# Substitutions in a Three-Helix Minibinder Facing an ANTAR Domain-Containing Protein

The target is an ANTAR domain-containing protein from Modestobacter.

Target sequence: MVSDDAAAELAQSRRELAAVTDQVRQLETALVSSRQIGMAMGILMKRHQLTEEQAFDQLRDVSSRRNVKLRDVAIEVVRGAHGEGGAAPPAVLSTDGT

Starting binder sequence: SLAEAFEDLESEFQVLKAKFEALKSGAITDPKEYRQAVKEAIQQLRELREQFFDADDDEDGFLRAALQ

Co-folded model of the target and the binder:
């Protein structure tokens, strides 16, 4: 004979598991975004001899000036690093002419 | 280094994600074991999120804190 308390605890555990599913997805999305930003920083550091802090600050400056999410700026930097023919890197660092 | 910090967090997340998927798939059939595993997985999720978001609300905060 299963007690009513045991059945209620099982049902609560199922509800608790369901309730945090979005938190798992949110954390996954945040990790993906952070990885893209880190990749862009590495590219900027090598190409322009920047420290990590300087590379991060440049990405933030472009994001703020263009009102574009930091992840999207980072994606453009990574795409430009692949050398896609006529697709010059975005104006992040190309305005210096160097 | 930031790259190592990301790899560590991502590895921990993949382990945790696999635990959530196993729980949702019904891999644990004993009710007592199931309830305990759910509590542990949720607590691990909270701890991992606090490591990632502890400095700020988004990935900017984590990166900023790691650079200091």
């Amino acid at each position: 004979m299963v007690s009513d308390d045991a059945a209620a605890e099982l049902a609560q555990s199922r509800r608790e598991l369901a309730a945090v599913t979005d938190q798992v997805r949110q954390l996954e999305t945040a990790l993906v975004s952070s990885r893209q930003i880190g990749m862009a920083m590495g590219i900027l550091m090598k190409r322009h001899q920047l420290t990590e802090e300087q590379a991060f600050d440049q990405l933030r400056d472009v994001s703020s000036r263009r009102n574009v999410k930091l992840r999207d700026v980072a994606i453009e930097v990574v795409r430009g690093a692949h050398g896609e023919g006529g697709a010059a890197p975005p104006a992040v660092l190309s305005t210096d002419g160097t | 280094s930031l790259a190592e910090a990301f790899e560590d967090l991502e590895s921990e997340f993949q382990v945790l994600k696999a635990k959530f998927e196993a729980l949702k798939s019904g891999a644990i059939t004993d009710p007592k074991e199931y309830r305990q595993a759910v509590k542990e997985a949720i607590q691990q999720l909270r701890e991992l999120r606090e490591q990632f978001f502890d400095a700020d609300d988004d990935e900017d905060g984590f990166l900023r804190a790691a650079l200091q």

The structures described here are computed models, and every judgement about binding is derived from how the modelled interfaces score, not from a laboratory measurement.

## K17→R and K24→L

The first mutant carried K17→R and K24→L, both in helix 1 of the binder, and was compared with the starting design, which served as the reference. Together the substitutions were predicted to be neutral, so the reference stayed as it was. Binder K17 had formed a salt bridge with target E28, and R17 kept it. Binder K24 had lain against target L17, and L24 did the same. Arginine carries the same positive charge as lysine, which probably explains why E28 remained satisfied. A contact between binder E59 and target I37 disappeared without a visible predicted cost.

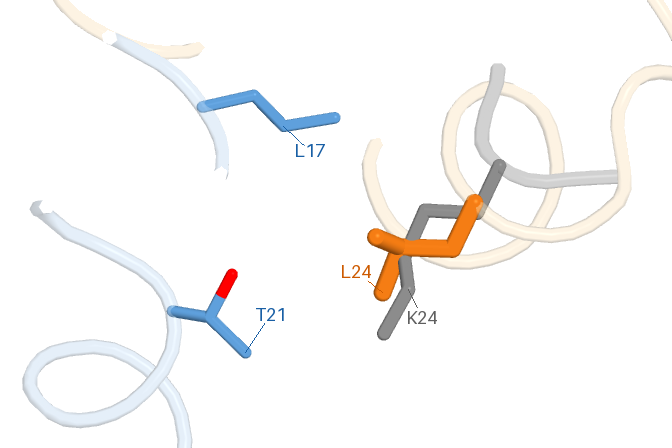
K24→L beside target L17 and T21, with the old side chain in gray, the new one in orange and the target's residues in blue. The close-ups each come from a single predicted structure, whose polar contacts are dashed; some don't hold up in repeat predictions, and the text doesn't count them.

## F13→Y and Y34→I

This mutant combined F13→Y in helix 1 with Y34→I in helix 2, and its predicted binding was weaker than the reference's. Binder F13 had covered target V24, L27, E28 and L31. Y13 gained a hydrogen bond to E28 but lost V24. Binder Y34 had touched target L10, S13 and R14, whereas I34 kept only L10. Isoleucine is smaller than tyrosine and has no aromatic ring, which may be why it covered less of the target. The two changes came together, so neither can be blamed alone. The reference was kept.

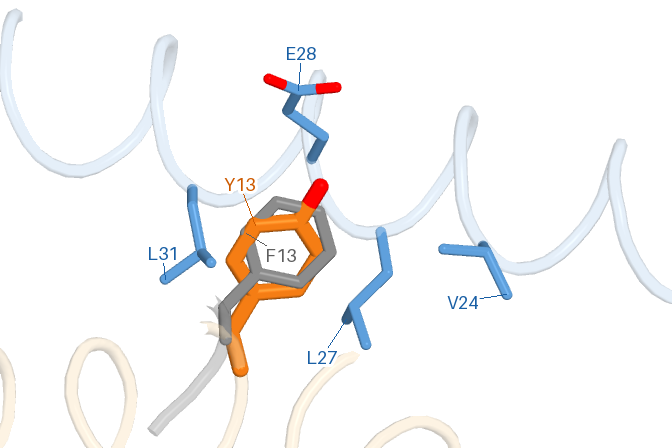
F13→Y beside target V24, L27, E28 and L31.

## I42→N and R64→Q

Here I42→N in helix 2 was paired with R64→Q in helix 3, and the pair was predicted to diminish binding. Binder I42 had rested on target E16 and V20, while N42 retained only V20. Binder R64 had sat near target R60, a pairing of like charges. Q64 removed that clash and touched target F56 instead, yet the mutant still fell short in the prediction. A likely reason is that asparagine's polar side chain is a poor partner for nonpolar V20. The reference did not change.

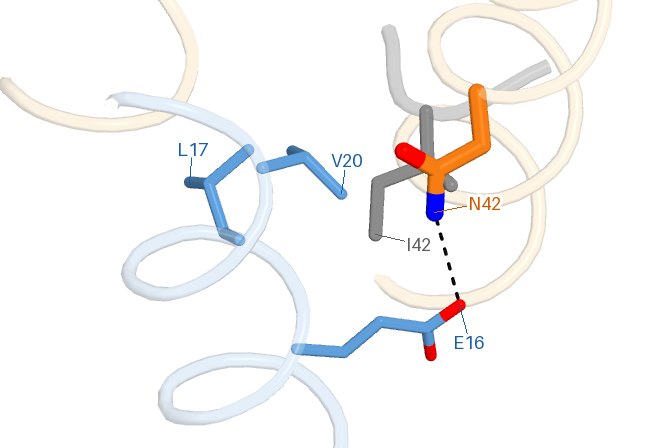
I42→N beside target E16, L17 and V20.

## L23→Y and E59→Y

Two tyrosines entered this mutant, L23→Y in helix 1 and E59→Y in the loop before helix 3, and predicted affinity fell sharply. In the reference, binder L23 had lain against target L17 and binder E59 against target I37. The model could not place either tyrosine reliably, so their new contacts cannot be described, and the contacts do not explain the size of the drop. Nor can the loss be divided between the two positions. The reference was retained.

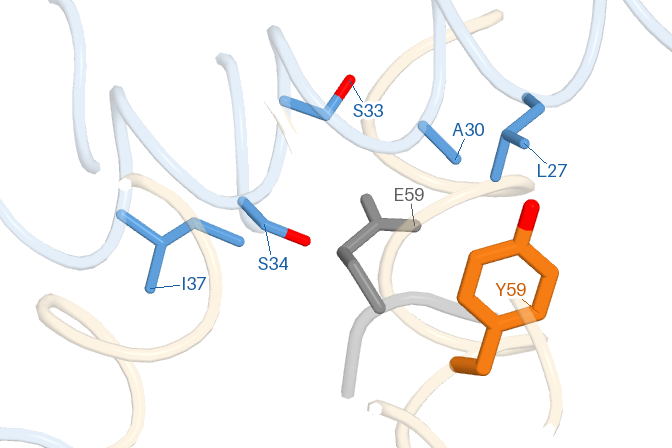
E59→Y laid onto the earlier design's pose, beside target L27, A30, S33, S34 and I37.

## R35→Q and I42→V

Both substitutions in this mutant, R35→Q and I42→V, were in helix 2, and together they were predicted to be tolerated, with no real change from the reference. Binder R35 had both touched target E9 and formed a salt bridge with it. Q35 kept the touch but, being uncharged, lost the salt bridge. V42 held on to both of I42's partners, target E16 and V20. Valine is nonpolar like isoleucine and only slightly smaller, which plausibly accounts for the preserved contacts. The reference remained in place.

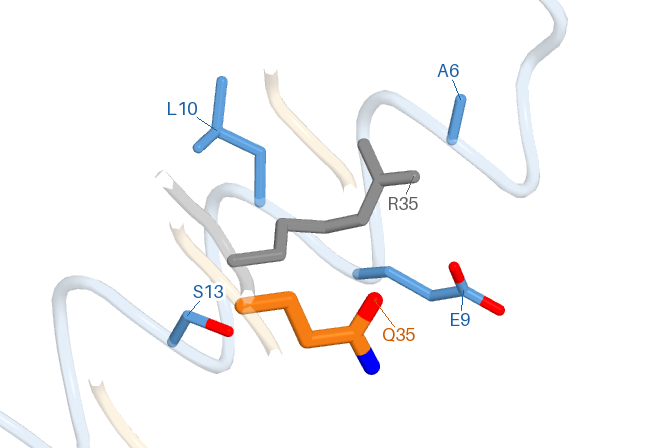
R35→Q beside target A6, E9, L10 and S13.

## L2→F and A3→M

This mutant changed two neighbours at the start of helix 1, L2→F and A3→M, and was predicted to bind better than the reference. Binder L2 had touched target M41. F2 lay against target G38 instead, and its backbone formed a hydrogen bond to target E52. Binder A3 had made no lasting contact with the target, whereas M3 also reached G38. Both new side chains are larger and nonpolar, so the predicted benefit may come from extra buried surface at this end of the interface. The two were not tested apart. This mutant became the new reference, carrying F2 and M3 forward.

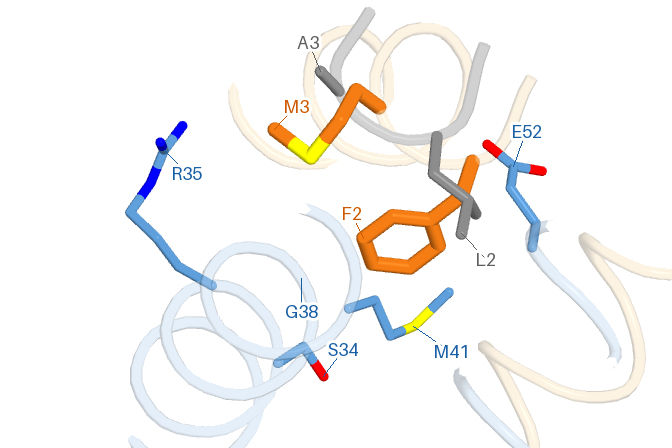
L2→F and A3→M beside target S34, R35, G38, M41 and E52.

## F13→W and K17→R

Against the new reference, F13→W and K17→R, both in helix 1, were predicted to leave binding essentially unchanged. W13 kept all of F13's contacts, with target V24, L27, E28 and L31. R17, by contrast, only grazed target E28, where K17 had formed a salt bridge. Tryptophan is a large, mostly nonpolar aromatic like phenylalanine, which likely lets it cover the same patch. The weakened link to E28 brought no clear predicted penalty. The reference stood.

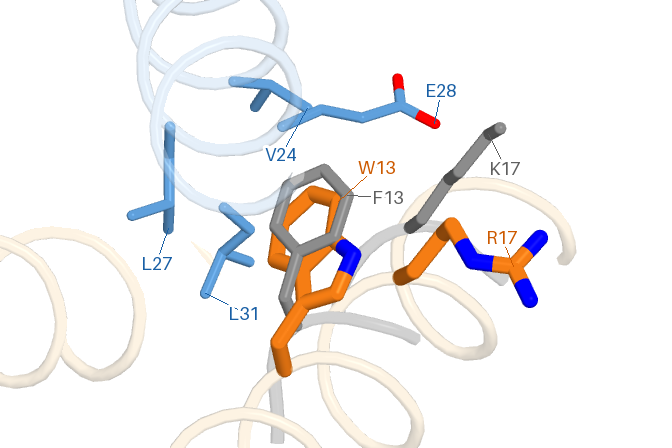
F13→W and K17→R beside target V24, L27, E28 and L31.

## F13→K and F20→I

Two phenylalanines of helix 1 were replaced in this mutant, F13→K and F20→I, and the combination was predicted to be deleterious. K13 formed a salt bridge with target E28 and still touched L31, but it lost V24 and L27. I20 kept F20's contacts with target L17, V20 and V24 and added T21. Elsewhere, binder R49 lost its hydrogen bond to the backbone of target Q23. The likeliest weak point is K13, since a charged side chain is badly matched to a largely nonpolar patch, although the pairing leaves this unproven. The reference was kept.

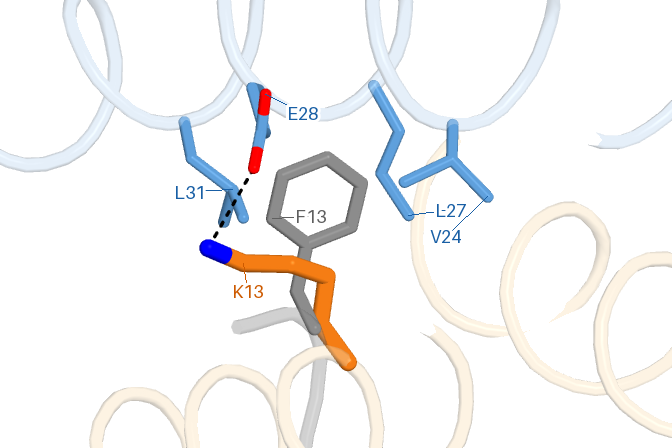
F13→K beside target V24, L27, E28 and L31.

## F20→V and R64→W

F20→V in helix 1 was combined here with R64→W in helix 3, and the mutant was predicted to be about equal to the reference. V20 gave up target L17, V20 and V24 and touched only T21. Around it, binder L16 and K17 moved onto target V24, and binder K24 onto target L17. These replacements may have offset the smaller side chain. W64 made no lasting contact with the target. Binder R49 again lost its hydrogen bond to the backbone of Q23, and F2 lost G38. The reference did not change.

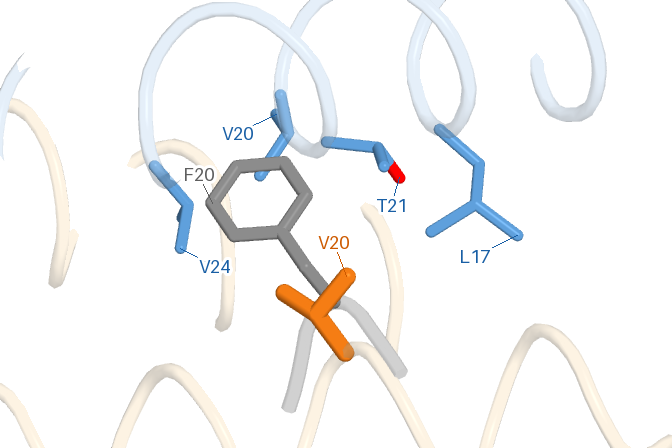
F20→V beside target L17, V20, T21 and V24.

## F13→S and I42→N

This mutant placed two small polar residues in the interface, F13→S in helix 1 and I42→N in helix 2, and was predicted to be severely damaging. S13 only brushed target L27 and L31, leaving V24 and E28 uncovered. N42 had just a faint touch on target E16 and V20, where I42 had rested firmly. Serine is far too small and too polar to replace phenylalanine's nonpolar surface, which probably contributed. How much each substitution cost cannot be separated. The reference was retained.

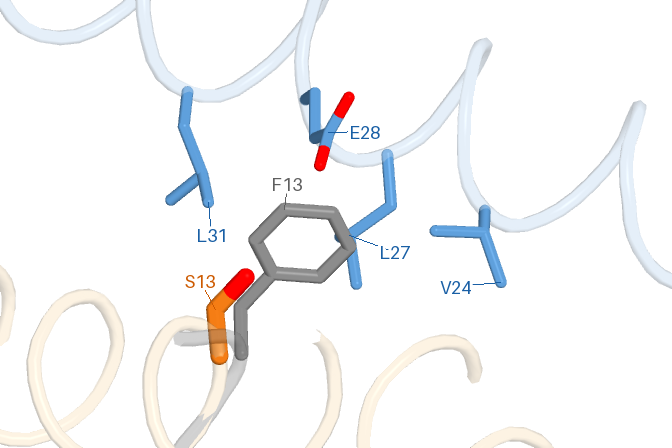
F13→S beside target V24, L27, E28 and L31.

## E59→R and L67→H

Both changes in this mutant lay in loops, E59→R before helix 3 and L67→H near the binder's end, and predicted binding held level with the reference. Binder E59 had only skimmed the target, while R59 settled against target F56. Binder L67 had touched target E52, E53 and F56, but H67 made no lasting contact. Binder F6 also lost target L31 and R35. The level result suggests that L67's contacts contributed little, though R59's new one may have compensated. The reference stayed the same.

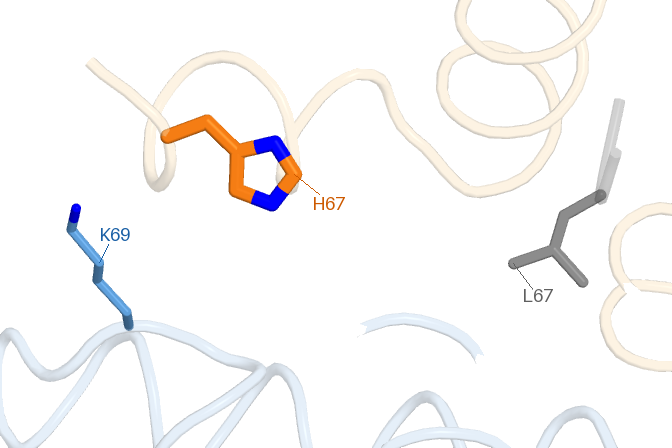
L67→H, with the old binder laid onto the new pose, near target K69.

## F6→L and L67→E

F6→L in helix 1 and L67→E near the binder's end made up this mutant, and predicted affinity rose above the reference's. L6 kept F6's contacts with target S34 and R35 but lost L31. E67 gave up target E52, E53 and F56 and gained nothing lasting in return. Binder F2, L9 and K17 each lost a contact as well. With fewer contacts overall, the contacts do not explain the predicted improvement, and it cannot be credited to either substitution. This mutant became the reference, now carrying F2, M3, L6 and E67.

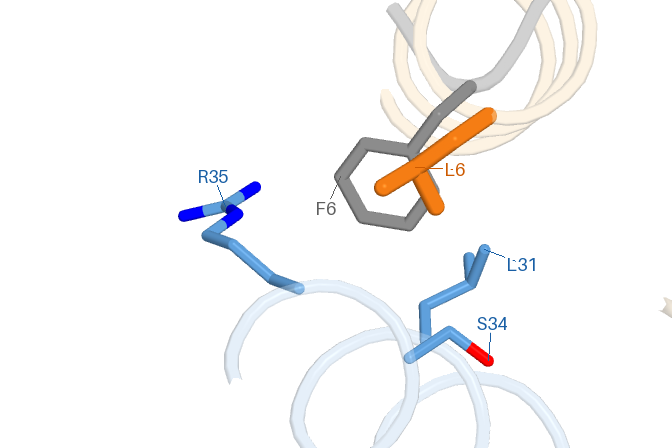
F6→L beside target L31, S34 and R35.

## E10→D and R35→V

This mutant joined E10→D in helix 1 to R35→V in helix 2, and the pair was predicted to weaken binding. D10 preserved the salt bridge with target R35. V35 touched target E9 and L10 but could not form the salt bridge to E9 that binder R35 had made, although binder K39 formed one in its place. Q35 had also lacked that salt bridge and was tolerated, so its loss alone is not a sufficient reason. A nonpolar valine beside charged E9 may be a poorer match than polar glutamine. The reference was kept.

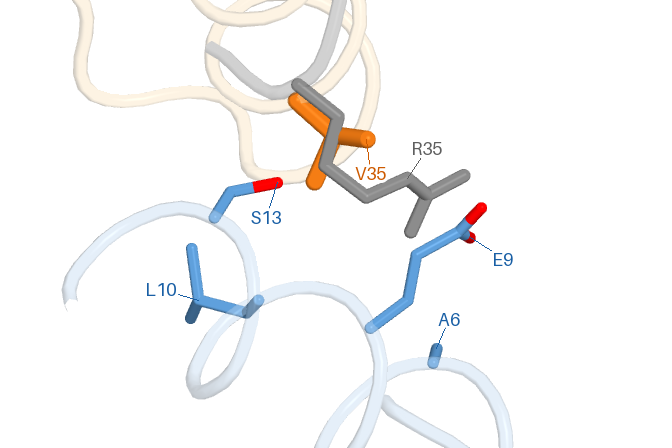
R35→V beside target A6, E9, L10 and S13.

## R49→S and F52→W

Two helix 2 positions changed here, R49→S and F52→W, and the mutant was predicted to lose a great deal of binding. Binder R49 had lain against target Q23 and hydrogen-bonded to Q26. S49 lost both and merely grazed L27, probably because serine is much shorter. W52 kept target L27 and A30 and gained a hydrogen bond to S34, but it lost L31. Binder M3 also came away from G38. The two effects cannot be separated. The reference remained.

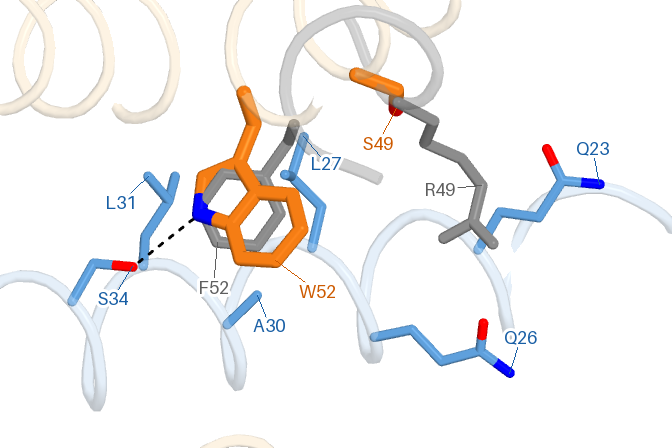
R49→S and F52→W beside target Q23, Q26, L27, A30, L31 and S34.

## F13→M and E67→K

F13→M in helix 1 was tested with E67→K near the binder's end, and predicted binding was weaker. M13 kept target L27, E28 and L31 but lost V24. Neither E67 nor K67 made lasting contact with the target, which points toward M13 without proving it. Methionine is nonpolar but lacks an aromatic ring, and that may be why it filled the site less well. The reference was unchanged.

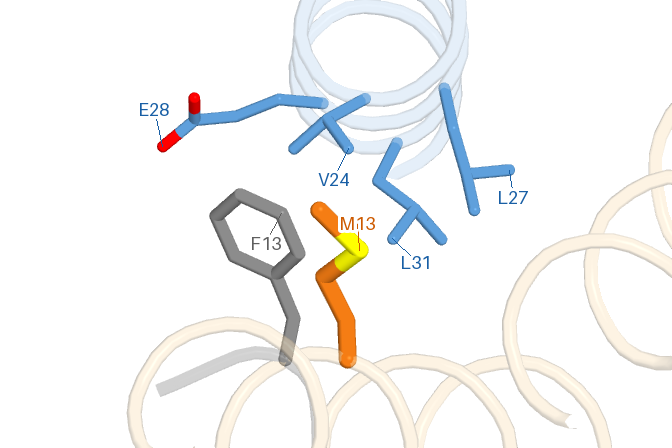
F13→M beside target V24, L27, E28 and L31.

## L6→N and F20→W

This mutant paired L6→N with F20→W, both in helix 1, and was predicted to be detrimental. N6 formed a hydrogen bond to target S34 and stayed in touch with it, but lost R35. W20 kept target L17, V20 and V24 and added T21, while binder F2 gained S34 and G38. Since contacts were mostly maintained or gained, they do not readily explain the result. Exchanging nonpolar leucine for polar asparagine is one possible cause. The reference was not replaced.

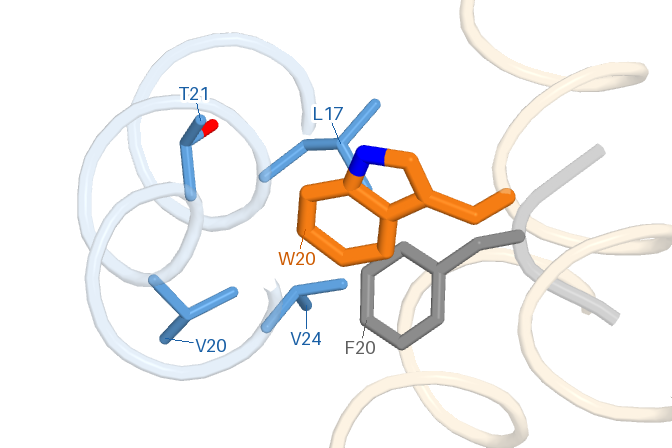
F20→W beside target L17, V20, T21 and V24.

## The overall best design

The best design overall was the mutant that joined F6→L and L67→E to the earlier L2→F and A3→M. Its predicted binding was far stronger than the starting design's.

Best binder sequence: SFMEALEDLESEFQVLKAKFEALKSGAITDPKEYRQAVKEAIQQLRELREQFFDADDDEDGFLRAAEQ

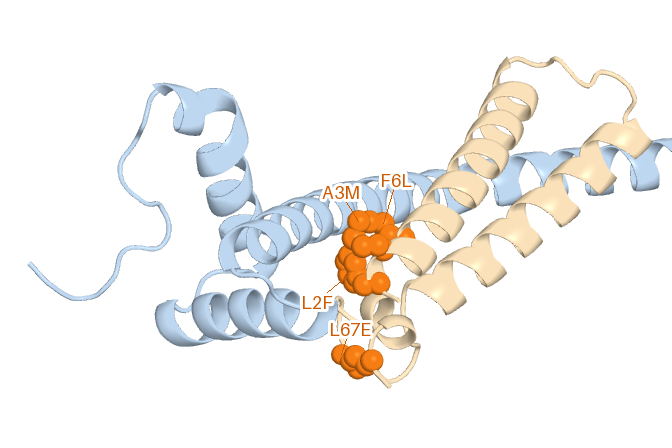
The whole final complex, with the target in pale blue, the binder in pale orange and the side chains that differ from the start as orange spheres.

## What this target wants from a binder

The predictions favor a binder whose first two helices lay a nonpolar stripe along the target's helix from L10 to L31, with charged and polar contacts at its edges.

Binder position 13 is the clearest case. It faces target V24, L27, E28 and L31, and the predictions favor a large nonpolar aromatic there: F was kept and W was tolerated. Y, K, S and M all lost V24 and all appeared in weaker mutants, even when Y or K gained a polar link to E28. Each had a partner substitution, so the pattern is strong but not isolated.

Position 42, against target E16 and V20, favors a branched nonpolar side chain. V matched I, while N appeared in two weaker mutants. Position 20, near target L17, V20 and V24, seems more forgiving, since V was tolerated; I and W appeared only in weaker pairs with suspect partners.

At the start of helix 1, F2 and M3 together were favored near target G38, M41 and E52. L6 was favored in company with E67, and N6 is best avoided with some caution.

Among the charged positions, K or R suits position 17 opposite target E28, though a firm salt bridge does not look essential. Position 35, beside target E9, accepted R or Q, while V is doubtful. Long R49, which reaches target Q23 and Q26, and F52, against L27, A30 and L31, are safest kept, because changing both was predicted to be very costly.

Position 67 needs no target contact, and position 59 tolerated R. Tyrosine at positions 23 and 59 together is best avoided, for reasons the models leave unclear.